Substitutions in a nanobody against an actinomycete phosphopantetheine-binding protein

The starting design is a 116-residue nanobody, modelled against a phosphopantetheine-binding protein from Actinomycetes, or possibly one domain of it. All structures here are computed, and every effect comes from comparing predicted interfaces, with nothing measured.

Target sequence: MSAVMDRDEVFDVVTEVIAEILPAVAADQVTGRRTLAELGADSVDRVEIVVGILDRLGLAAPLAPFAAVPDLDALADLLTRLLREGGAS

Starting design: EVQLQASGGGLVQAGGSLRLSCAASRSISDMLVVGWYRQAPGKQRELVASITFLGRIYYPDSVKGRFAISRDNAENTVYLQMNSLKPEDTAVYYCNTLARGVGEFWGQGTQVTVSS

The predicted pose of the binder on its target:
């Protein structure tokens, strides 16, 4: 078992943080093809969600690249890449 | 609305230090992220430090180990300590925040000039 979180584990964190910030969103609504905007997040909610995810994962990263992700799959991919890059230290 | 007041810029010799301050008109605990950015002539604005409401701090490699961001909730102020300054650090420095319920705000810039 790898010490670095796999992508499914990263997606679970994404789902958990979304549910904390957007309590009306059921976990089964959080799918990879959806966007935070489609789930009801305004621009402030989206930043709060990303900050929460980065904190939960222990990542230090700039926020700007997360504004450019096209969907939750891309968000999870970016997070997974950052974990592998940070974990390689 | 949020009013940000950035100060502390000036002229300094290479190897010197400056401390920038960004004072906010409302509680900095409402601020999801506070960032310091800089823009040199002919370059794009770049992030040099950020701190989130959960205390997570980020620095790019160009300043890591030389710059330190901190906040003082009692004074509603975020600081950027800049040490071991180099001529390439010369820029206008800005602070910004994204605040819950209000949105994004920028402070006015403060000039930092590092002479060789």
């Amino acid at each position: 078992m790898s010490a670095v979180m796999d992508r499914d584990e990263v997606f679970d964190v994404v789902t958990e943080v979304i549910a904390e910030i957007l309590p009306a969103v059921a976990a089964d609504q959080v799918t990879g093809r959806r966007t935070l905007a489609e789930l009801g997040a305004d621009s402030v909610d989206r930043v709060e969600i990303v900050v929460g995810i980065l904190d939960r994962l222990g990542l230090a990263a700039p926020l700007a690249p997360f504004a450019a992700v096209p969907d939750l799959d891309a968000l999870a991919d970016l997070l997974t890449r950052l974990l592998r890059e940070g974990g390689a230290s | 609305e949020v009013q940000l007041q950035a100060s502390g810029g000036g002229l300094v010799q290479a190897g010197g230090s400056l401390r920038l301050s960004c004072a906010a008109s409302r509680s900095i605990s409402d601020m999801l992220v506070v960032g310091w950015y800089r823009q040199a002539p002919g370059k794009q604005r770049e992030l040099v430090a950020s701190i989130t409401f959960l205390g997570r701090i980020y620095y790019p490699d160009s300043v890591k180990g030389r710059f330190a961001i901190s906040r003082d909730n009692a004074e509603n102020t975020v600081y950027l300590q800049m040490n071991s300054l180099k001529p390439e650090d010369t820029a206008v420095y800005y602070c910004n925040t994204l605040a819950r319920g209000v949105g994004e705000f920028w402070g006015q810039g403060t000039q930092v000039t590092v002479s060789s």

Residues are numbered sequentially along each chain, without an antibody numbering scheme. The nanobody lies across a helical face of the target and an adjoining loop. In CDR1, L32 rests on target V44 and E48, and V33 on target L63. In CDR2, T52, F53 and L54 gather around target V51, while R56 pairs with target D55 and Y58 covers the target loop from A60 to P62. Framework L47 also meets target P62. In CDR3, L98 lies against target V44 and V47, and R100 forms a salt bridge with target E48. Each trial alters the running best, initially this design.

Trial 1 is T52N, in CDR2. The mutant looks like a step backward in predicted binding. T52 sits against target V51, whereas the variant cannot be placed reliably. Asparagine lacks threonine's methyl group, and its polar amide may be a poor partner for valine.

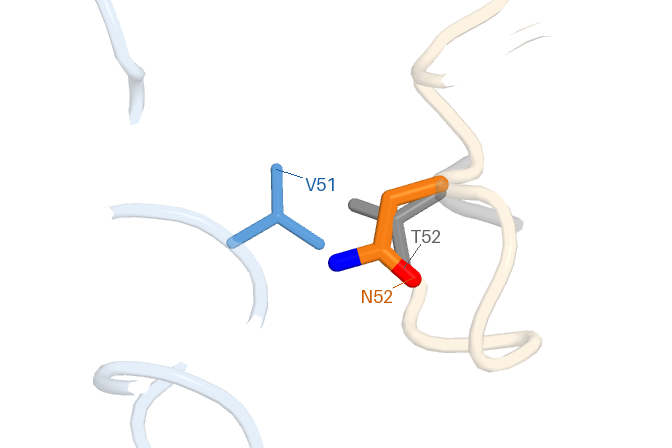
T52N beside target V51, with the old side chain gray, the new one orange and target residues blue. These views use one predicted model apiece and draw its polar contacts as dashes; the discussion ignores those that don't recur across predictions.

Trial 2 is T52L/R56Y, both in CDR2. It seems that this pair is unfavorable to predicted binding, and the pose becomes uncertain. R56 makes a salt bridge with target D55, hydrogen-bonds to its backbone and lies along target G58, L59 and A60. Tyrosine cannot supply the charge, and leucine may crowd target V51, but either substitution could be responsible.

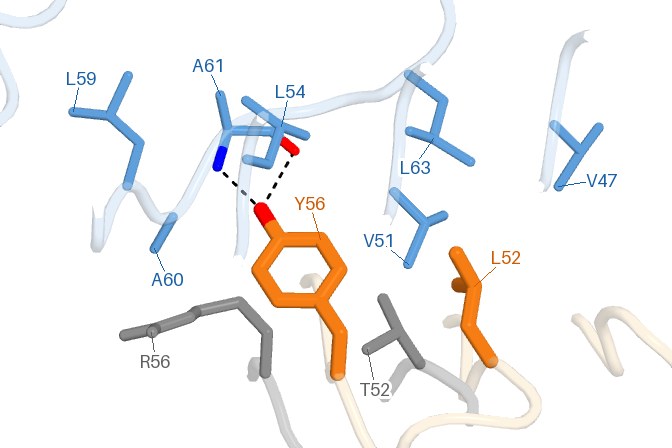
T52L/R56Y with target V47, V51, L59 and A60.

Trial 3 is L32H, in CDR1. For this variant, predicted binding deteriorates. Leucine lies against target V44 and E48, and with histidine no dependable arrangement emerges. A flat, polar ring may cover this part of the helix less well than a branched hydrocarbon.

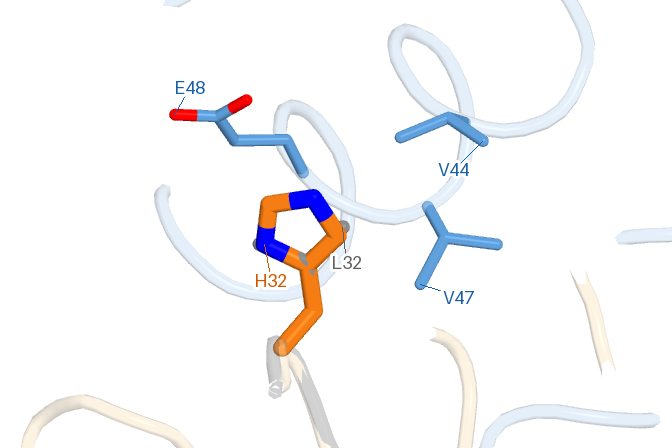
L32H with target V44, V47 and E48.

Trial 4 is R100L, in CDR3. The variant is expected to bind more weakly than the running best. Leucine cannot keep arginine's salt bridge to target E48, and the modelled complex loses definition. With nothing else changed, this suggests that the charge pair helps hold the nanobody in place.

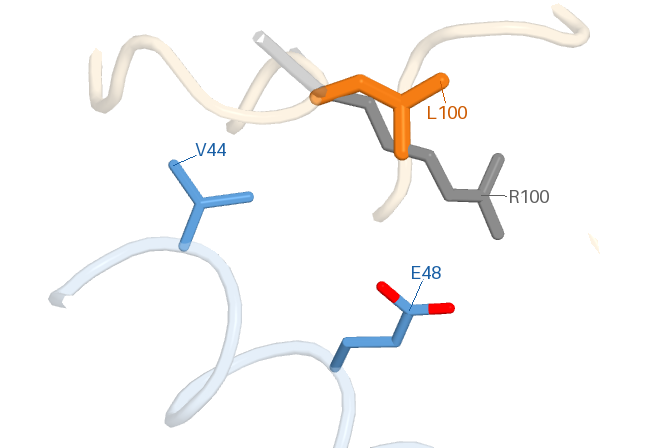
R100L with target V44 and E48.

Trial 5 is S29L/V102E, in CDR1 and CDR3. Probably, this leaves the modelled binder holding the target less tightly. Neither original residue touches the target consistently, yet the variant has no settled position. The contacts do not explain the result.

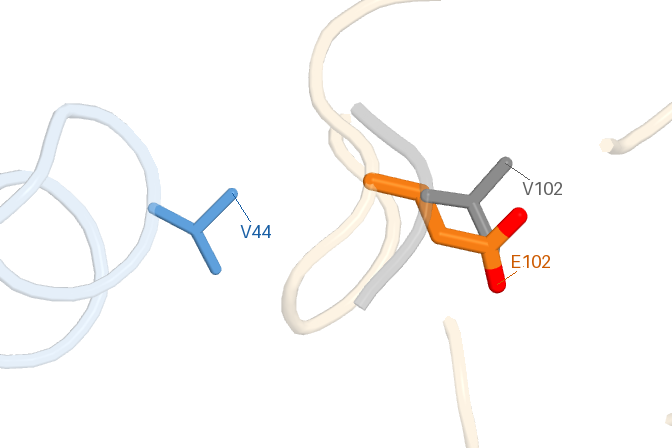
V102E near target V44.

Trial 6 is L32T. The variant is predicted to bind the target worse, and its placement is unclear. Threonine is shorter and more polar than leucine, so it may fall short of target V44 and E48. Together with histidine, it suggests that both shape and nonpolar surface matter here.

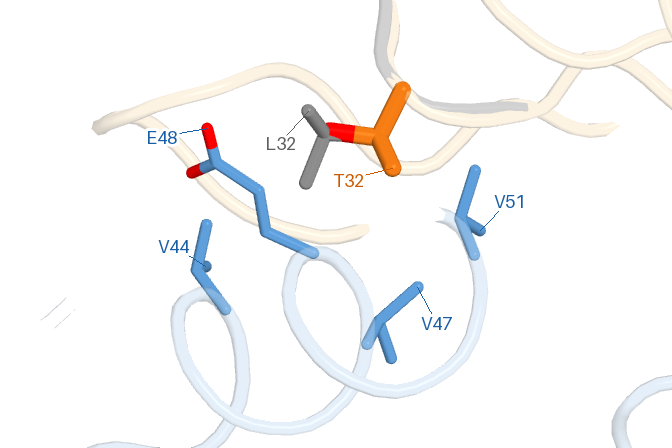
L32T with target V44, V47, E48 and V51.

Trial 7 is L32F/L54S, in CDR1 and CDR2. This mutant looks like a setback in the model, which finds no convincing pose. Phenylalanine keeps binder position 32 hydrophobic but changes its shape, while serine removes most of the side chain that rests on target V51 and D55. The two effects cannot be separated.

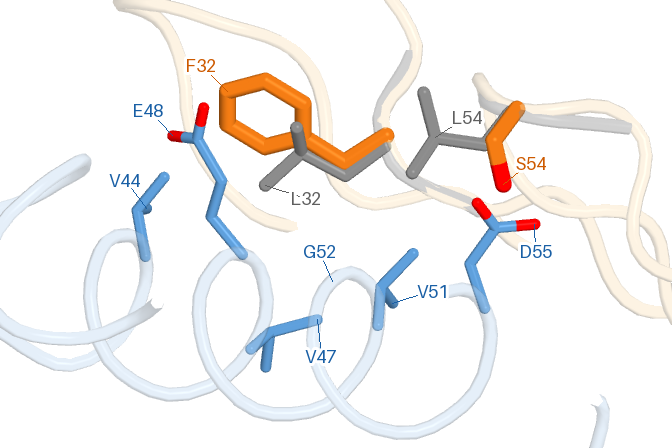
L32F/L54S with target V44, E48, V51 and D55.

Trial 8 is I57T/Y58D, both in CDR2. Placed in the running best, the pair seems to work against predicted binding, leaving the orientation in doubt. I57 only grazes target A60, but Y58 spreads over target A60, A61 and P62. Putting a small charged group against that nonpolar loop is the likelier cause, though it is not tested alone.

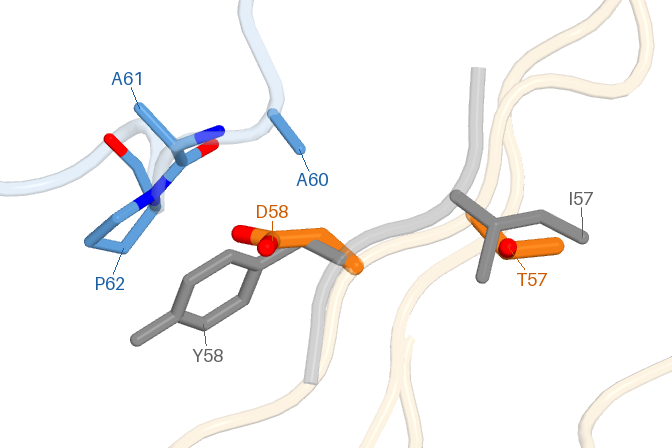
I57T/Y58D with target A60, A61 and P62.

Trial 9 is G101N/G103M, both in CDR3. For this variant, computed binding probably declines. Both glycines just brush target V44, and their replacements yield no trustworthy complex. Glycine allows backbone turns that other residues resist, so the loop may need that freedom, or simply the space.

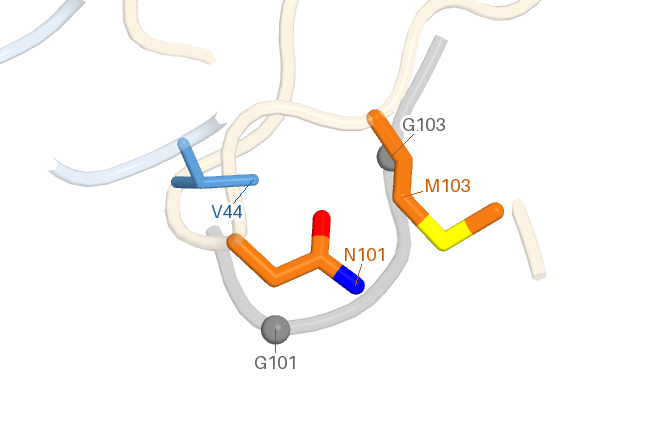
G101N/G103M near target V44.

Trial 10 is R56K. The variant will presumably show weaker binding than the running best in the model, and its pose is unresolved. Lysine keeps the positive charge but lacks arginine's broad guanidinium group, with its several hydrogen-bond donors. Engaging both the side chain and backbone of target D55 may take more than charge.

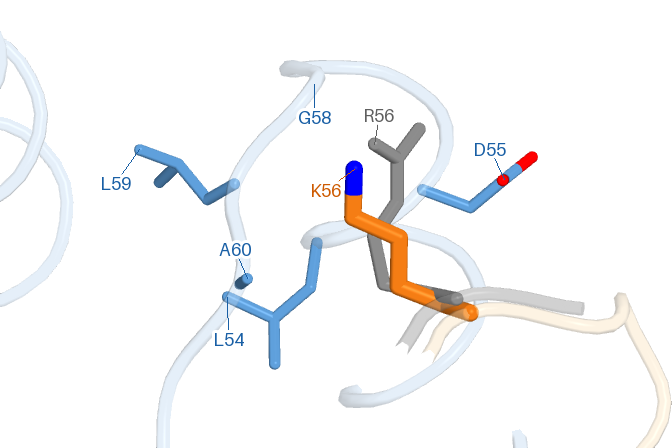
R56K with target D55, G58, L59 and A60.

Trial 11 is L32G/F53G, in CDR1 and CDR2. These substitutions probably loosen the predicted binding. They remove the side chains that meet target V44, E48 and V51, and the nanobody finds no clear seat. Lost packing and floppier loops are both plausible causes, and neither position can be singled out.

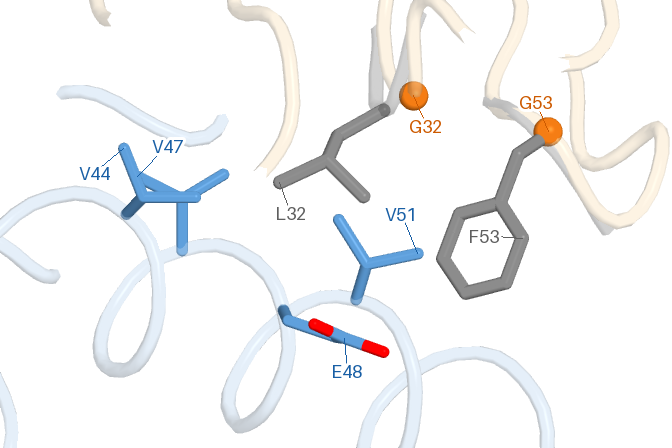
L32G/F53G with target V44, V47, E48 and V51.

Trial 12 is Y58S/R100I, in CDR2 and CDR3. The variant probably binds worse, according to the prediction, and cannot be positioned with confidence. Serine gives up the ring over target A60 to P62, and isoleucine gives up the salt bridge to target E48. Trial 4 suggests that the second loss could be enough.

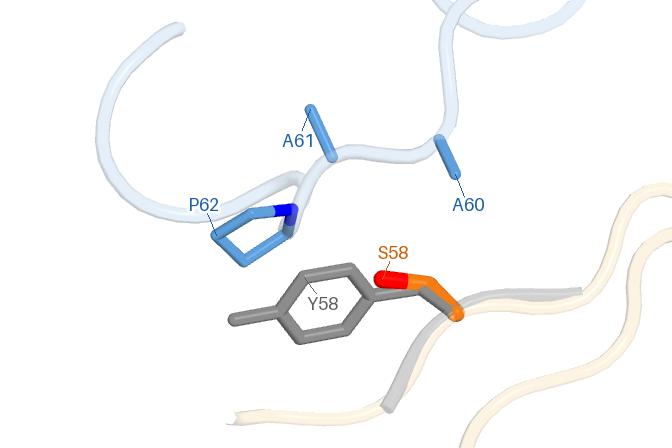
Y58S with target A60, A61 and P62.

Trial 13 is L32F/Y58E. The mutant looks like a step down in predicted binding, with an ill-defined pose. Phenylalanine may fit poorly where leucine meets target V44 and E48, and glutamate offers the target's alanines and proline a charge in place of a ring. Their shares of the loss are unknown.

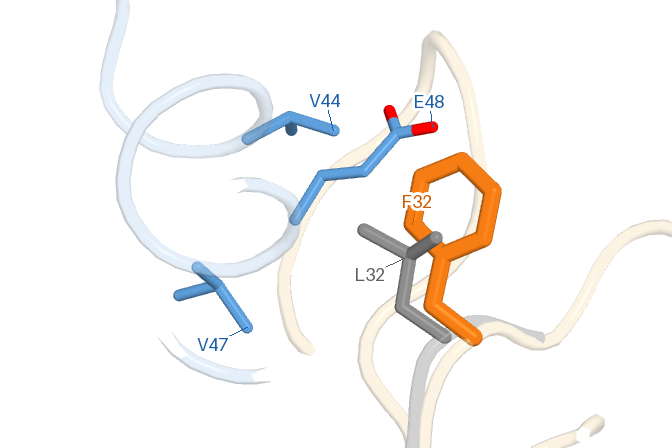
L32F with target V44, V47 and E48.

Trial 14 is I57V/R100W, in CDR2 and CDR3. This combination seems detrimental to modelled binding, and no firm placement results. Valine only trims a residue at the edge of target A60. Tryptophan, like leucine and isoleucine before it, cannot pair with the charge of target E48, which makes it the stronger suspect.

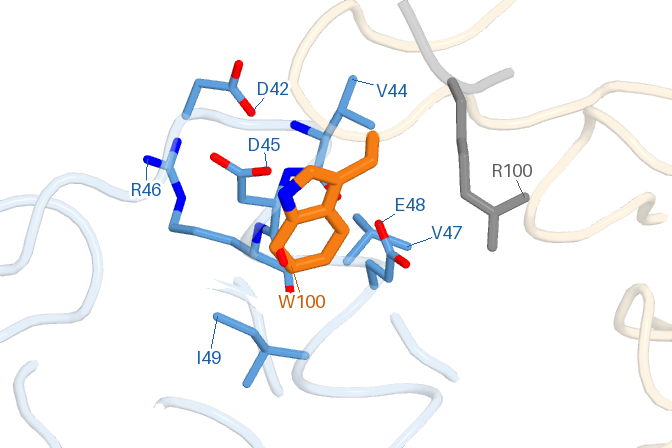
R100W with target D42, V44, D45 and E48.

Trial 15 is L98I, in CDR3. For this variant, predicted binding improves greatly, and it becomes the running best. Leucine touches target V44 and V47, whereas isoleucine keeps only target V47, so added contact does not explain the gain. The two residues are the same size, but isoleucine branches closer to the backbone, which may steady CDR3 or let it sit more snugly on the helix.

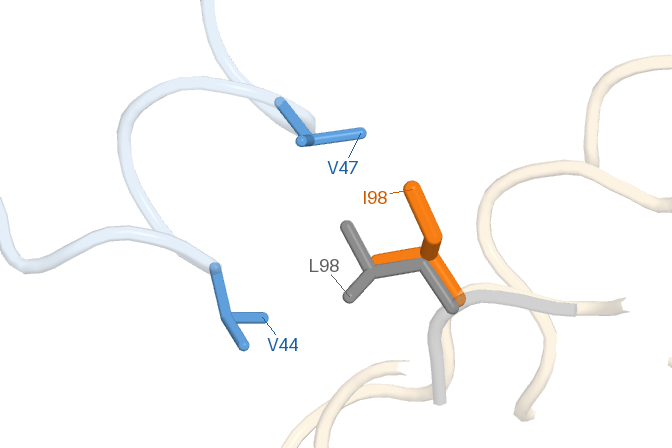
L98I with target V44 and V47.

Trial 16 is L54F/A99E, in CDR2 and CDR3, added to L98I. The variant is expected to bind more strongly than the running best, and both substitutions are carried forward. F54 meets target V51 and D55 as leucine did, perhaps with broader coverage, and E99 only skims target V44, as alanine did. Elsewhere, binder R100 now also lies against target E48, binder F53 leaves target E48 and V51, and binder R56 loses target L59. The interface appears to resettle, and neither substitution can take the credit alone.

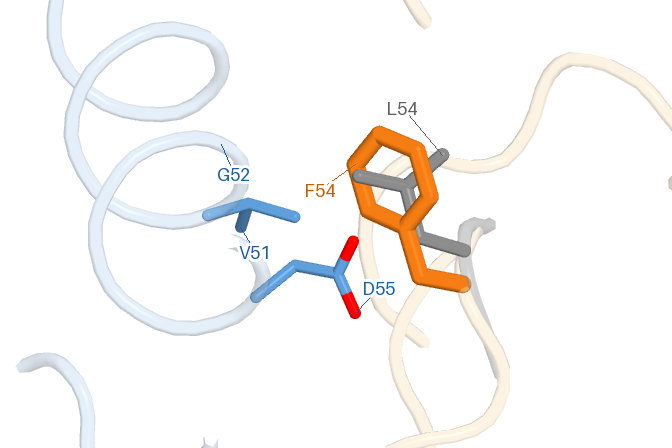
L54F with target V51, G52 and D55.

Trial 17 is L32Y/F54L, in CDR1 and CDR2. Probably, this leaves the binder holding far less tightly in the model, and the running best is kept. In that design L32 rests on target V47 and E48, and F54 on target V51 and D55, while the variant has no reliable pose. Leucine at binder position 54 was accommodated earlier, so suspicion falls on the bulky tyrosine, though the trial does not isolate it.

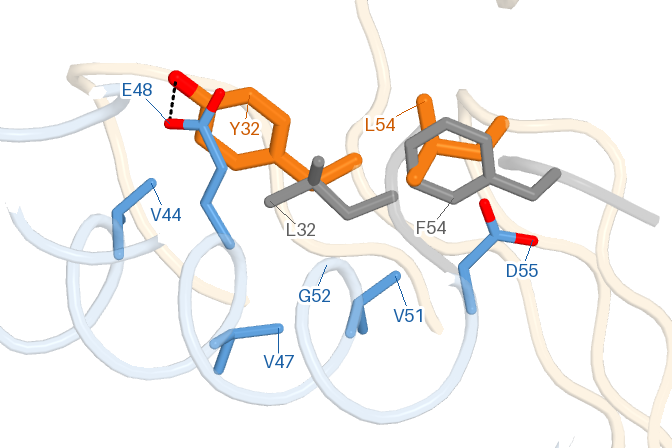
L32Y/F54L with target V47, E48, V51 and D55.

The best design overall is L54F/L98I/A99E. Its predicted binding is far better than that of the start, and its interface is modelled with confidence.

Final design: EVQLQASGGGLVQAGGSLRLSCAASRSISDMLVVGWYRQAPGKQRELVASITFFGRIYYPDSVKGRFAISRDNAENTVYLQMNSLKPEDTAVYYCNTIERGVGEFWGQGTQVTVSS

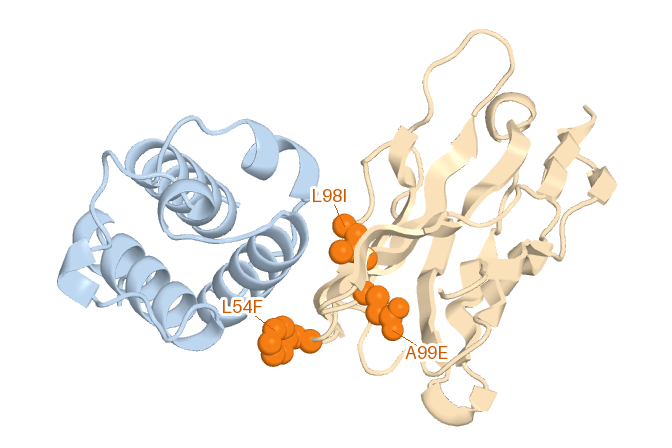
The final complex, with the target pale blue, the binder pale orange and the side chains that differ from the start as orange spheres.

The predictions favor a binder that covers the target's helical V47 and V51 with nonpolar groups and meets the neighboring acids with arginines. On the binder, that means leucine at 32 and isoleucine at 98 against target V47, and threonine at 52 and phenylalanine at 54 against target V51, although F54 is supported only together with E99. Binder R56 pairs with target D55, where even lysine fares worse, and binder R100 with target E48. Binder Y58 covers target A61 and P62, alongside binder L47 and V33, which meet target P62 and L63 and were never varied.

The predictions disfavor hydrophobic replacements for either arginine, asparagine at binder position 52, and every alternative tried at binder position 32. On the weaker evidence of paired substitutions, they also argue against small or acidic residues at binder position 58 and against replacing the CDR3 glycines at 101 and 103.